# Fitting a minibinder around a phenylalanine

A phenylalanine on a β-strand anchors this site on a DUF4387 domain-containing protein, with a short helical stretch and several basic side chains nearby. The binder was a helical miniprotein of 76 residues. None of its variants was made or assayed, so every structure and binding effect here is a prediction.

Target sequence: MKKVPLVDLAKTIRSKNAGVDHITFDIIFRDREVYEYIKQNQLITKEMVAQIYNISPEKIVLFVYFDPAKAIKFTIRRSKPSGSPGETDVMGAQQYPPLFEISLTLPESLLKEEGGGSKG

Starting binder: GEEDDEGVTEEQLQERREVLLAALDEIPEKYTKKAKRELRNAKSSRERRKILRKLKKKLPEYAKYLNLAMSIIFNQ

This is the structural model for those sequences.
Amino acid sequence: MKKVPLVDLAKTIRSKNAGVDHITFDIIFRDREVYEYIKQNQLITKEMVAQIYNISPEKIVLFVYFDPAKAIKFTIRRSKPSGSPGETDVMGAQQYPPLFEISLTLPESLLKEEGGGSKG
Amino acid sequence: GEEDDEGVTEEQLQERREVLLAALDEIPEKYTKKAKRELRNAKSSRERRKILRKLKKKLPEYAKYLNLAMSIIFNQ
């Protein structure tokens, strides 16, 4: 078992506004086998996201694994509308960095080694 | 319309098509056979979204699933 940063497992981590009151997030994984392991073992959950963003789980109005895209999508309800006083990210595109603090523990057999083999 | 494909490589367009076809595999084939053929032949994201919106209207019981697929695939 090895602890791996989420940013190394995902090909895309993004956020954007969903109307004035919500922010939606996509985590899209590189590898099918890694995605399936994460999903099967629920290594990323609604509760984990609530803790990361310091919100009540009730503020997460969508949390879903979407198999065709190897993706997790979740949507949170903001406490302040986009463009409110004190809000610096009016497009919602800068809300994903707390997700970069996530690391997942995976079997080493799922981790693809690049450049470790000789060419020949 | 064409701005939906701005900055998208041919490889990314092919991946989107494959993901859409895989998403429709979760719906019984008798309802999706025509849509799958249209998706294989579609040449733009605008055409693909139009096909999916038409399918969504025919299959209201799959509307939430189809909306989810479109939101992830087209970043909406």
């Amino acid at each position: 078992m090895k602890k791996v940063p989420l940013v190394d497992l995902a090909k895309t981590i993004r956020s954007k506004n969903a109307g004035v009151d919500h922010i939606t997030f996509d985590i899209i994984f590189r590898d099918r086998e890694v995605y399936e392991y994460i999903k099967q073992n629920q290594l990323i959950t609604k509760e984990m996201v609530a803790q990361i963003y310091n919100i009540s789980p009730e503020k997460i109005v969508l949390f879903v694994y979407f198999d065709p895209a190897k993706a997790i999508k979740f949507t949170i309800r903001r406490s302040k509308p986009s463009g409110s006083p004190g809000e610096t990210d009016v497009m919602g595109a800068q809300q994903y960095p707390p997700l970069f603090e996530i690391s997942l523990t995976l079997p080493e057999s799922l981790l693809k080694e690049e450049g470790g083999g000789s060419k020949g | 319309g064409e701005e939906d494909d701005e900055g998208v490589t041919e490889e990314q367009l092919q991946e989107r098509r494959e993901v859409l076809l895989a998403a429709l595999d979760e719906i019984p084939e008798k309802y999706t056979k025509k849509a799958k053929r249209e998706l294989r032949n579609a040449k733009s994201s605008r055409e693909r979204r139009k096909i999916l919106r038409k399918l969504k209207k025919k299959l209201p019981e799959y509307a939430k699933y189809l909306n989810l697929a479109m939101s992830i695939i087209f970043n909406q």

The phenylalanine is target F66. Binder Y65, L68, A69 and I72, all on helix 5, packed against it, and the following loop residue, N75, reached target R14 and K16. On binder helix 2, V19 and A23 lay against the target's helical stretch, while E15 formed a salt bridge with target K11. All substitutions below were in the binder, and each trial was built on and compared with the best design so far.

## The two contact helices

Trial 1, E15Q+A23E+I72P, gave a large predicted loss, and the binder could no longer be placed with confidence. Glutamine removed the charge paired with target K11, and glutamate put a charge against target P68. Proline probably distorted helix 5, where I72 had packed on target F66 and K73 and made a backbone hydrogen bond to R14.

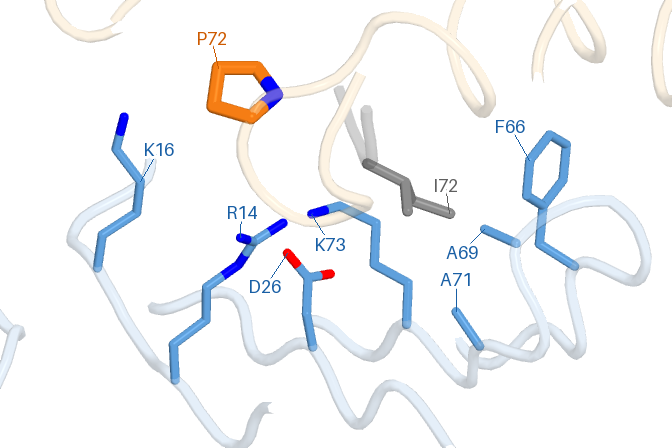
I72P overlaid on the earlier pose, with the old side chain gray, the new one orange, and target residues, including R14, F66 and K73, blue. Each close-up shows one of several predicted models, with close polar atoms joined by dashes; the description keeps to bonds found in a majority of the models.

In trial 2, V19I+A22E+A23K was predicted to destabilize the complex severely. No reliable pose emerged. Binder V19 had rested on target P68 and A69, A23 had rested on P68, and A22 had grazed it. All three grew and two became charged, perhaps too much for this small nonpolar patch.

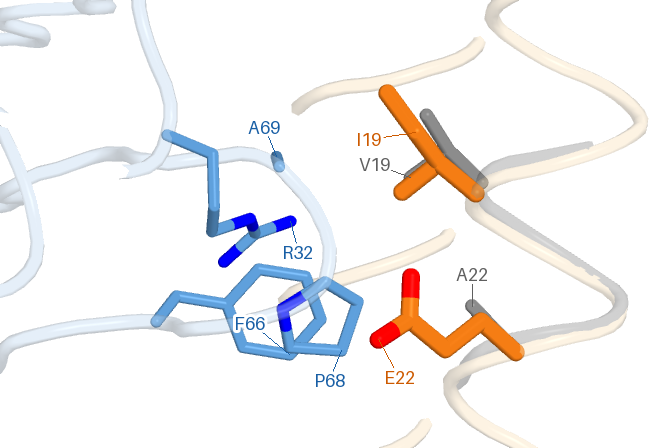
V19I and A22E overlaid on the earlier pose, near target R32, F66, P68 and A69.

With E15T+A23E+S71K in trial 3, predicted affinity was far lower. The binding geometry became uncertain. Threonine could not keep the salt bridge to target K11, and position 23 again carried a charge. Binder S71 had only brushed target R14, D26 and K73, and a lysine there might have been repelled by the basic pair.

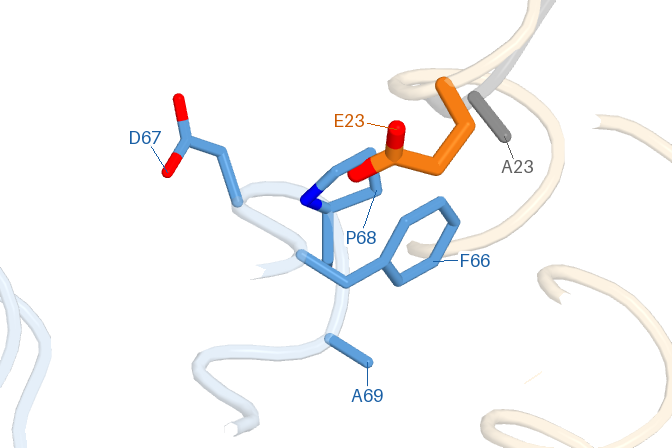
A23E overlaid on the earlier pose, beside target F66, D67, P68 and A69.

Trial 4 introduced Y65F+L68N+I72W, for a steep predicted loss. All three original residues had packed on target F66, and the variant had no dependable pose. Phenylalanine kept the aromatic ring, but asparagine was a polar replacement for a leucine touching target V64, F66 and K73, and tryptophan may have been too bulky.

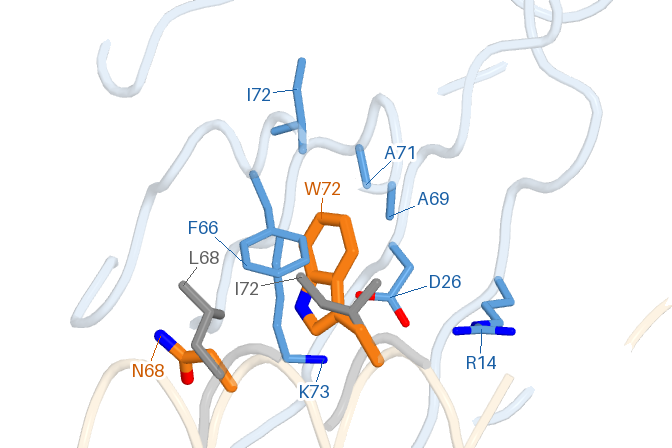
I72W and L68N overlaid on the earlier pose, with target R14, D26, F66 and K73 among the residues drawn.

## The rim and the outer surface

Trial 5, V19T+L52M+E61K, brought a predicted gain, and all three substitutions were carried forward. Threonine, similar to valine in size and branching, still packed on target A69, though not on P68 in this model. Position 52 in helix 4 and loop position 61 made no lasting target contact before or after. The contacts did not explain the gain.

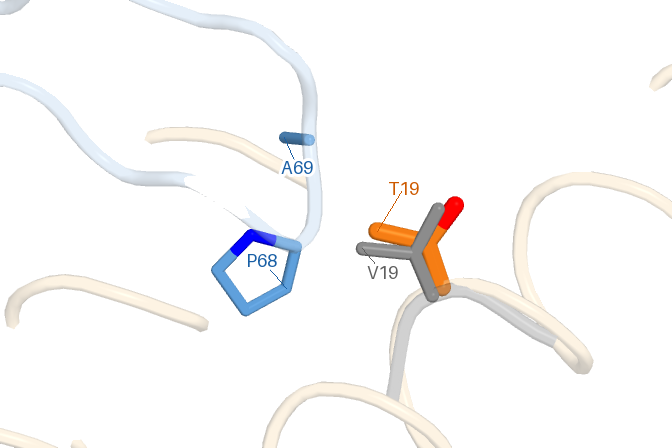
V19T beside target P68 and A69.

Q12E+Q76D, in trial 6, was predicted to stabilize the complex, and the pair joined the best design so far. Position 12 on helix 2 stayed clear of the target. The terminal Q76 had grazed target K16 and K73, whereas D76 grazed only K16. Extra negative charge may have suited this basic site, although no new salt bridge appeared.

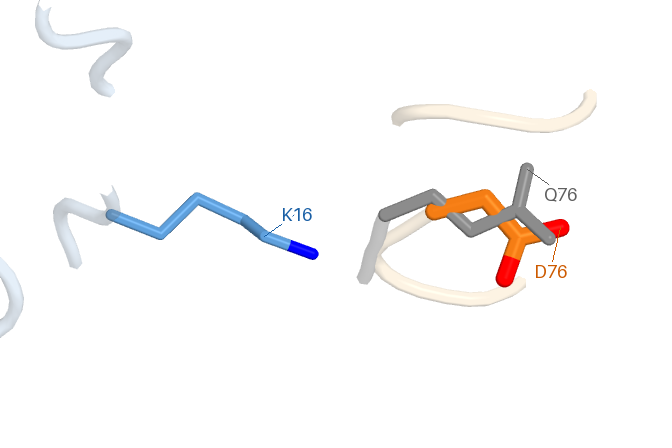
Q76D near target K16.

Trial 7 tried G1S+N41K+N67A, and predicted affinity was essentially unchanged. These positions, at the N-terminus and in helices 3 and 5, had no persistent contact with the target in either form. The substitutions were not kept.

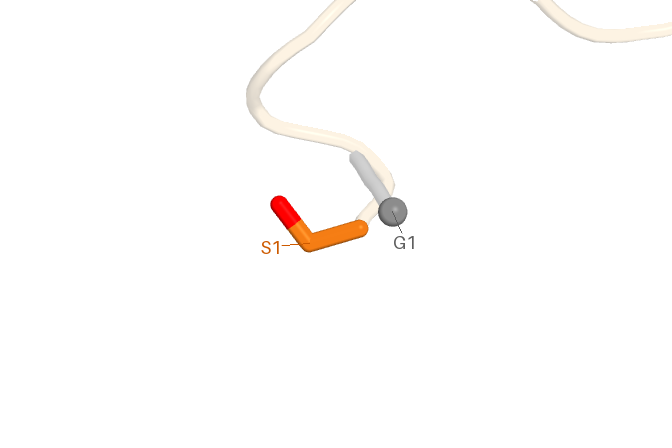
G1S, with no target residue close enough to draw.

## Around target F66 and K11

For trial 8, E15R+Y65H+A69P produced a large predicted loss. The pose was left unresolved. Arginine reversed the charge facing target K11, and histidine offered F66 a smaller, more polar ring. Proline, lacking a backbone NH, probably disrupted helix 5 where binder A69 had met F66.

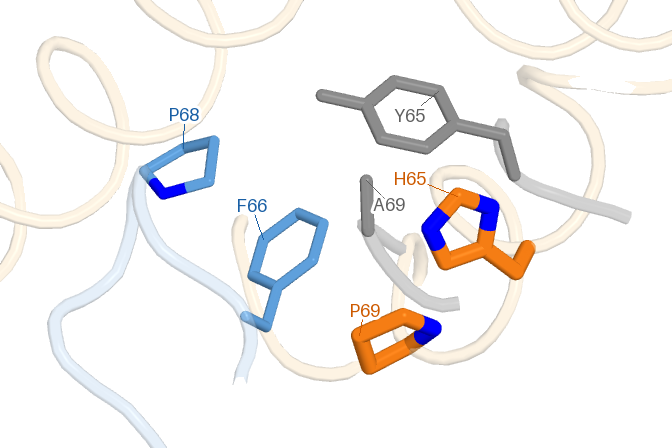
Y65H and A69P overlaid on the earlier pose, next to target F66 and P68.

Trial 9, E15D+A69E+I72V, was predicted to destabilize the complex greatly. No trustworthy placement was found. Aspartate kept the charge but had less reach toward target K11, and glutamate brought a carboxylate up to F66. Valine shortened a side chain that by then packed on target A71 as well as F66 and K73.

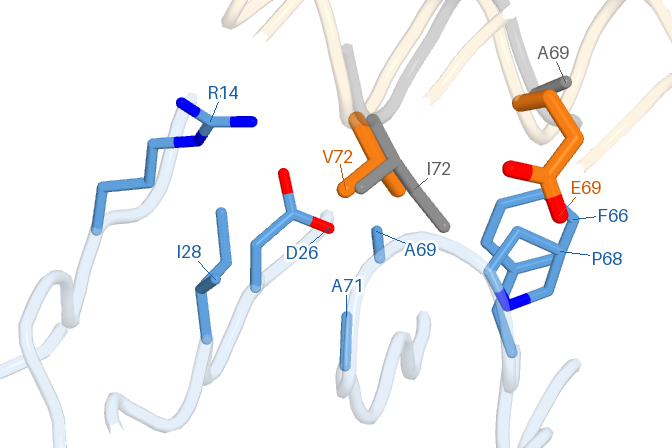
I72V and A69E overlaid on the earlier pose, among target residues including R14, I28, F66 and A71.

Predicted affinity with T19W+E26I+I72L, in trial 10, was much lower. Binder T19, which touched both target P68 and A69 in the best design so far, became a tryptophan packing on I28 and A69. Position 26 on helix 2 lost its faint contact with P68, while L72 kept all of isoleucine's partners. Crowding at position 19 was a plausible cause, but it was not isolated.

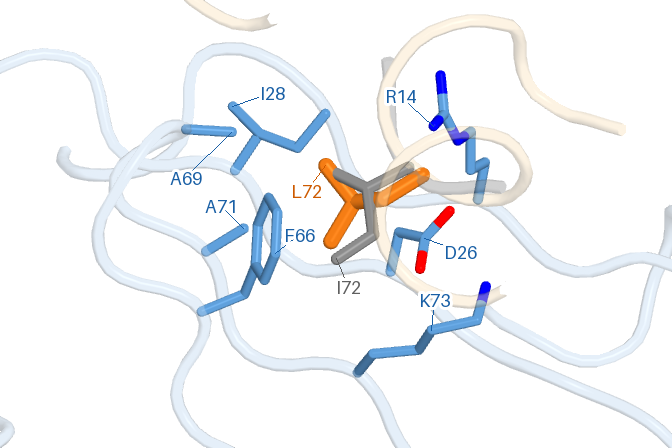
I72L with target R14, D26, I28, F66, A69, A71 and K73.

Trial 11 combined E15I+L68K+A69E and incurred a heavy predicted loss. The model gave no firm pose. Isoleucine could not pair with target K11, and two charges replaced nonpolar residues on F66, where shedding their water would probably be costly. The new lysine also took a position beside target K73.

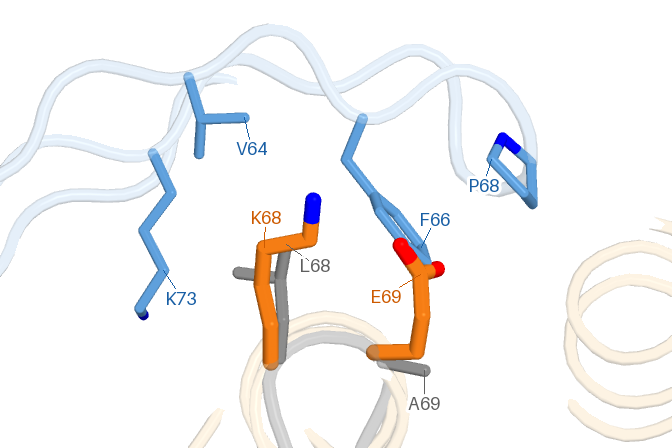
L68K and A69E overlaid on the earlier pose, by target V64, F66, P68 and K73.

In trial 12, E15Y+A22L+A23F left predicted affinity far lower. The binder's position was again uncertain. Tyrosine gave up the charge at target K11, while leucine and phenylalanine replaced the alanines by P68. Their bulk may have held helix 2 away from the target, however well nonpolar groups might otherwise suit a proline ring.

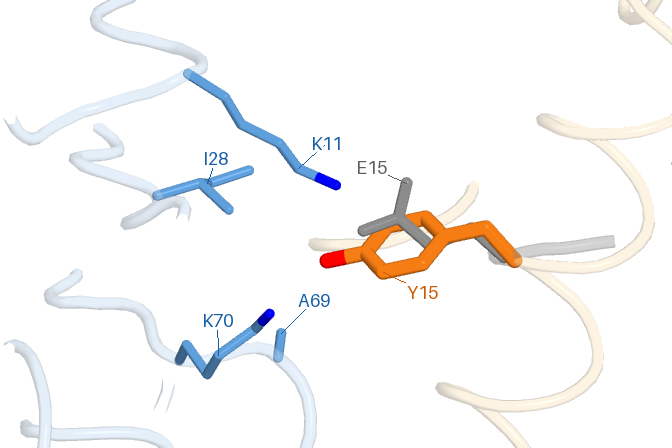
E15Y overlaid on the earlier pose, near target K11, I28, A69 and K70.

E26H+A69N+I72L made up trial 13 and was predicted to destabilize the complex sharply. No convincing pose remained. Binder E26 had scarcely touched target P68, and L72 had preserved its contacts in trial 10. That cast some suspicion on asparagine, which is larger and more polar than the alanine that had lain against F66.

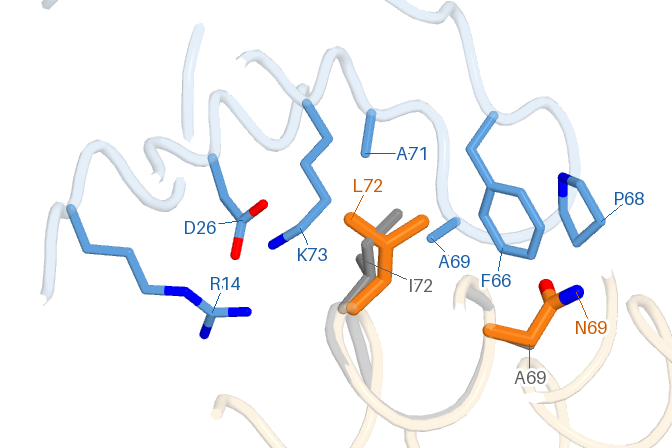
I72L and A69N overlaid on the earlier pose, with target residues including R14, F66, P68 and K73.

## The target's strands and their basic side chains

Trial 14, Y65W+L68Y, resulted in a predicted loss. Tryptophan kept target F66 and added P68, while tyrosine kept V64 and F66 but exchanged K73 for L62. Binder S71 gained a hydrogen bond to target K73, and I72 reached target I28. The added contacts did not account for the outcome, though the larger rings may have shifted helix 5 into a poorer fit.

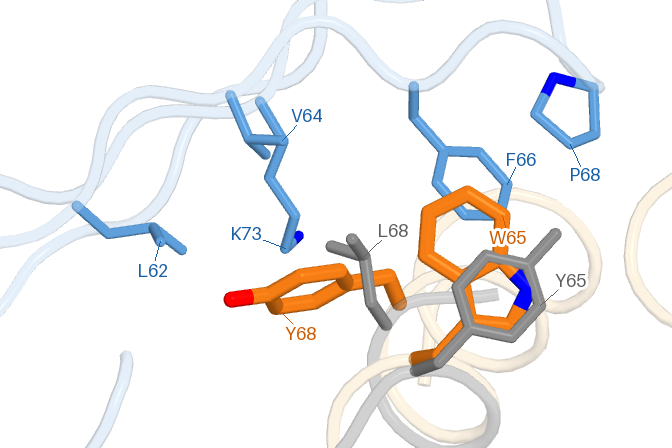
L68Y and Y65W against target L62, V64, F66, P68 and K73.

A large predicted loss followed E15K+L68I+A69H in trial 15. The complex could not be modelled reliably. Lysine put a positive charge opposite target K11, and histidine needed more room at F66 than alanine had. Isoleucine kept position 68 nonpolar, but branches closer to the backbone than leucine and may have packed differently.

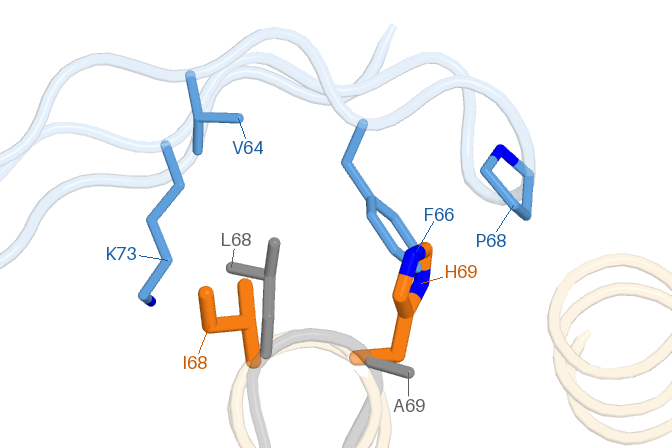
L68I and A69H overlaid on the earlier pose, beside target V64, F66, P68 and K73.

Trial 16 carried Y65E+L68M+I72A, and its predicted affinity was far lower. Its pose was not well defined. Methionine preserved nonpolar character, but glutamate replaced an aromatic ring and alanine removed most of isoleucine's side chain. Together they probably left much of target F66 uncovered.

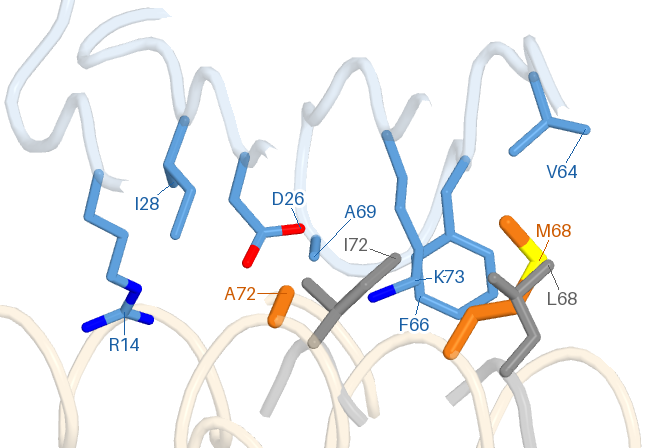
I72A and L68M with target residues including R14, V64, F66 and K73.

In trial 17, E15R+E26Q+N75S was predicted to destabilize the complex strongly. The salt bridge gave way to an arginine close to target K11, a likely source of repulsion. Q26 grazed target P68 as E26 had. Serine kept the hydrogen bond to target R14 but lost asparagine's packing on it and the backbone hydrogen bond to K16. Binder I72 also lost contact with target A71.

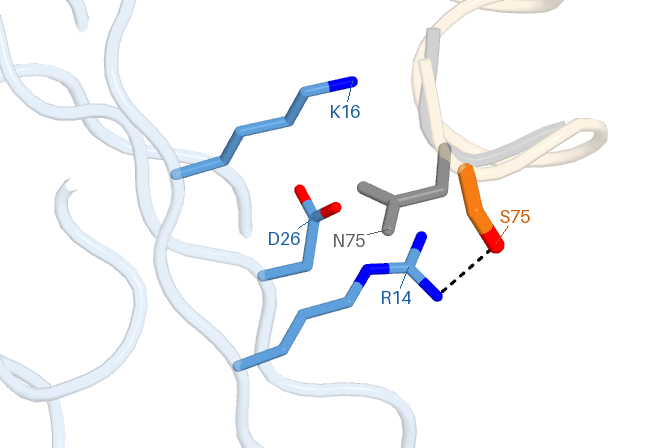
N75S near target R14, K16 and D26.

## The far surface and the P68 patch

Trial 18, G1S+D4E+R48L, was a predicted gain, and all three substitutions entered the best design so far. Neither the old nor the new residues, at the N-terminus and in helices 1 and 4, held a target contact, so the interface offered no explanation. Glutamate favors helices more than aspartate does, and removing arginine made the binder more negative; either might have helped.

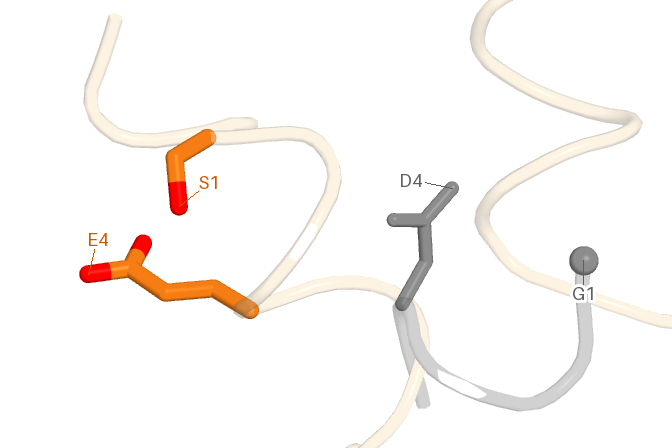
G1S and D4E, with the old binder overlaid on the new pose and no target residue near enough to draw.

With T19F+A22I, trial 19 showed a large predicted loss. Phenylalanine kept target P68 and A69 and added K70, while isoleucine packed on P68 as A22 by then did. Binder I72, however, lost target A71. Extra bulk on helix 2 may have unseated the neighboring helix.

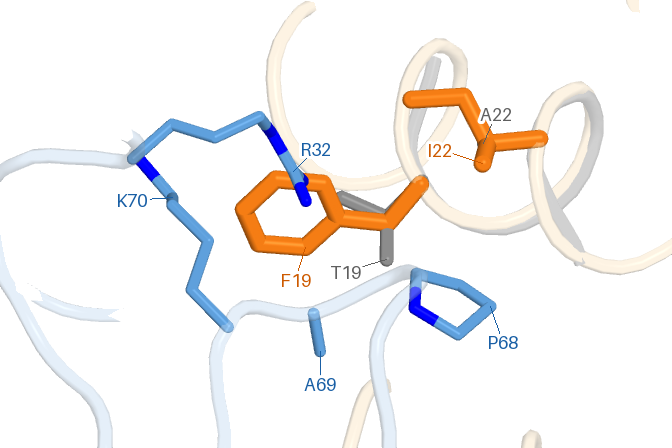
T19F and A22I beside target R32, P68, A69 and K70.

## The complex as a whole

The best design overall came from trial 18 and carried G1S+D4E+Q12E+V19T+R48L+L52M+E61K+Q76D. Its predicted affinity was far higher than that of the starting binder, and its interface was modelled with confidence.

Final binder: SEEEDEGVTEEELQERRETLLAALDEIPEKYTKKAKRELRNAKSSRELRKIMRKLKKKLPKYAKYLNLAMSIIFND

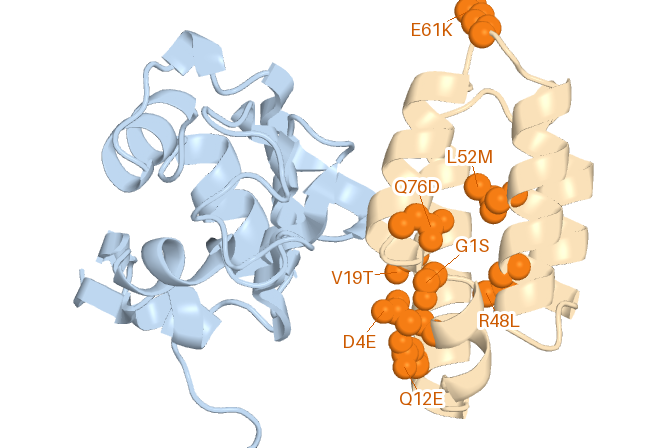
The final complex, with the target pale blue, the binder pale orange, and side chains that differ from the start as orange spheres.

## What this target wants

The predictions favored keeping the core and adjusting its surroundings. Substitutions always came in groups, so the preference at any single position remains an inference.

On helix 5, the favored cover for target F66 was aromatic Y65, aliphatic L68 and I72, and a small alanine at 69. Binder L68 also packed on target V64, and I72 on A71 and K73, with a backbone hydrogen bond to R14. Just beyond, N75 supplied hydrogen bonds to target R14 and K16.

On helix 2, the predictions favored glutamate at 15 to pair with target K11; every variant that replaced it fared much worse, even one with aspartate. The target's P68 and A69 patch was best matched by compact residues: threonine or valine at 19 and alanines at 22 and 23.

The predictions argued against proline in helix 5, charged or polar replacements on target F66, positive charge facing K11, and added bulk on either contact helix, even when it made new contacts.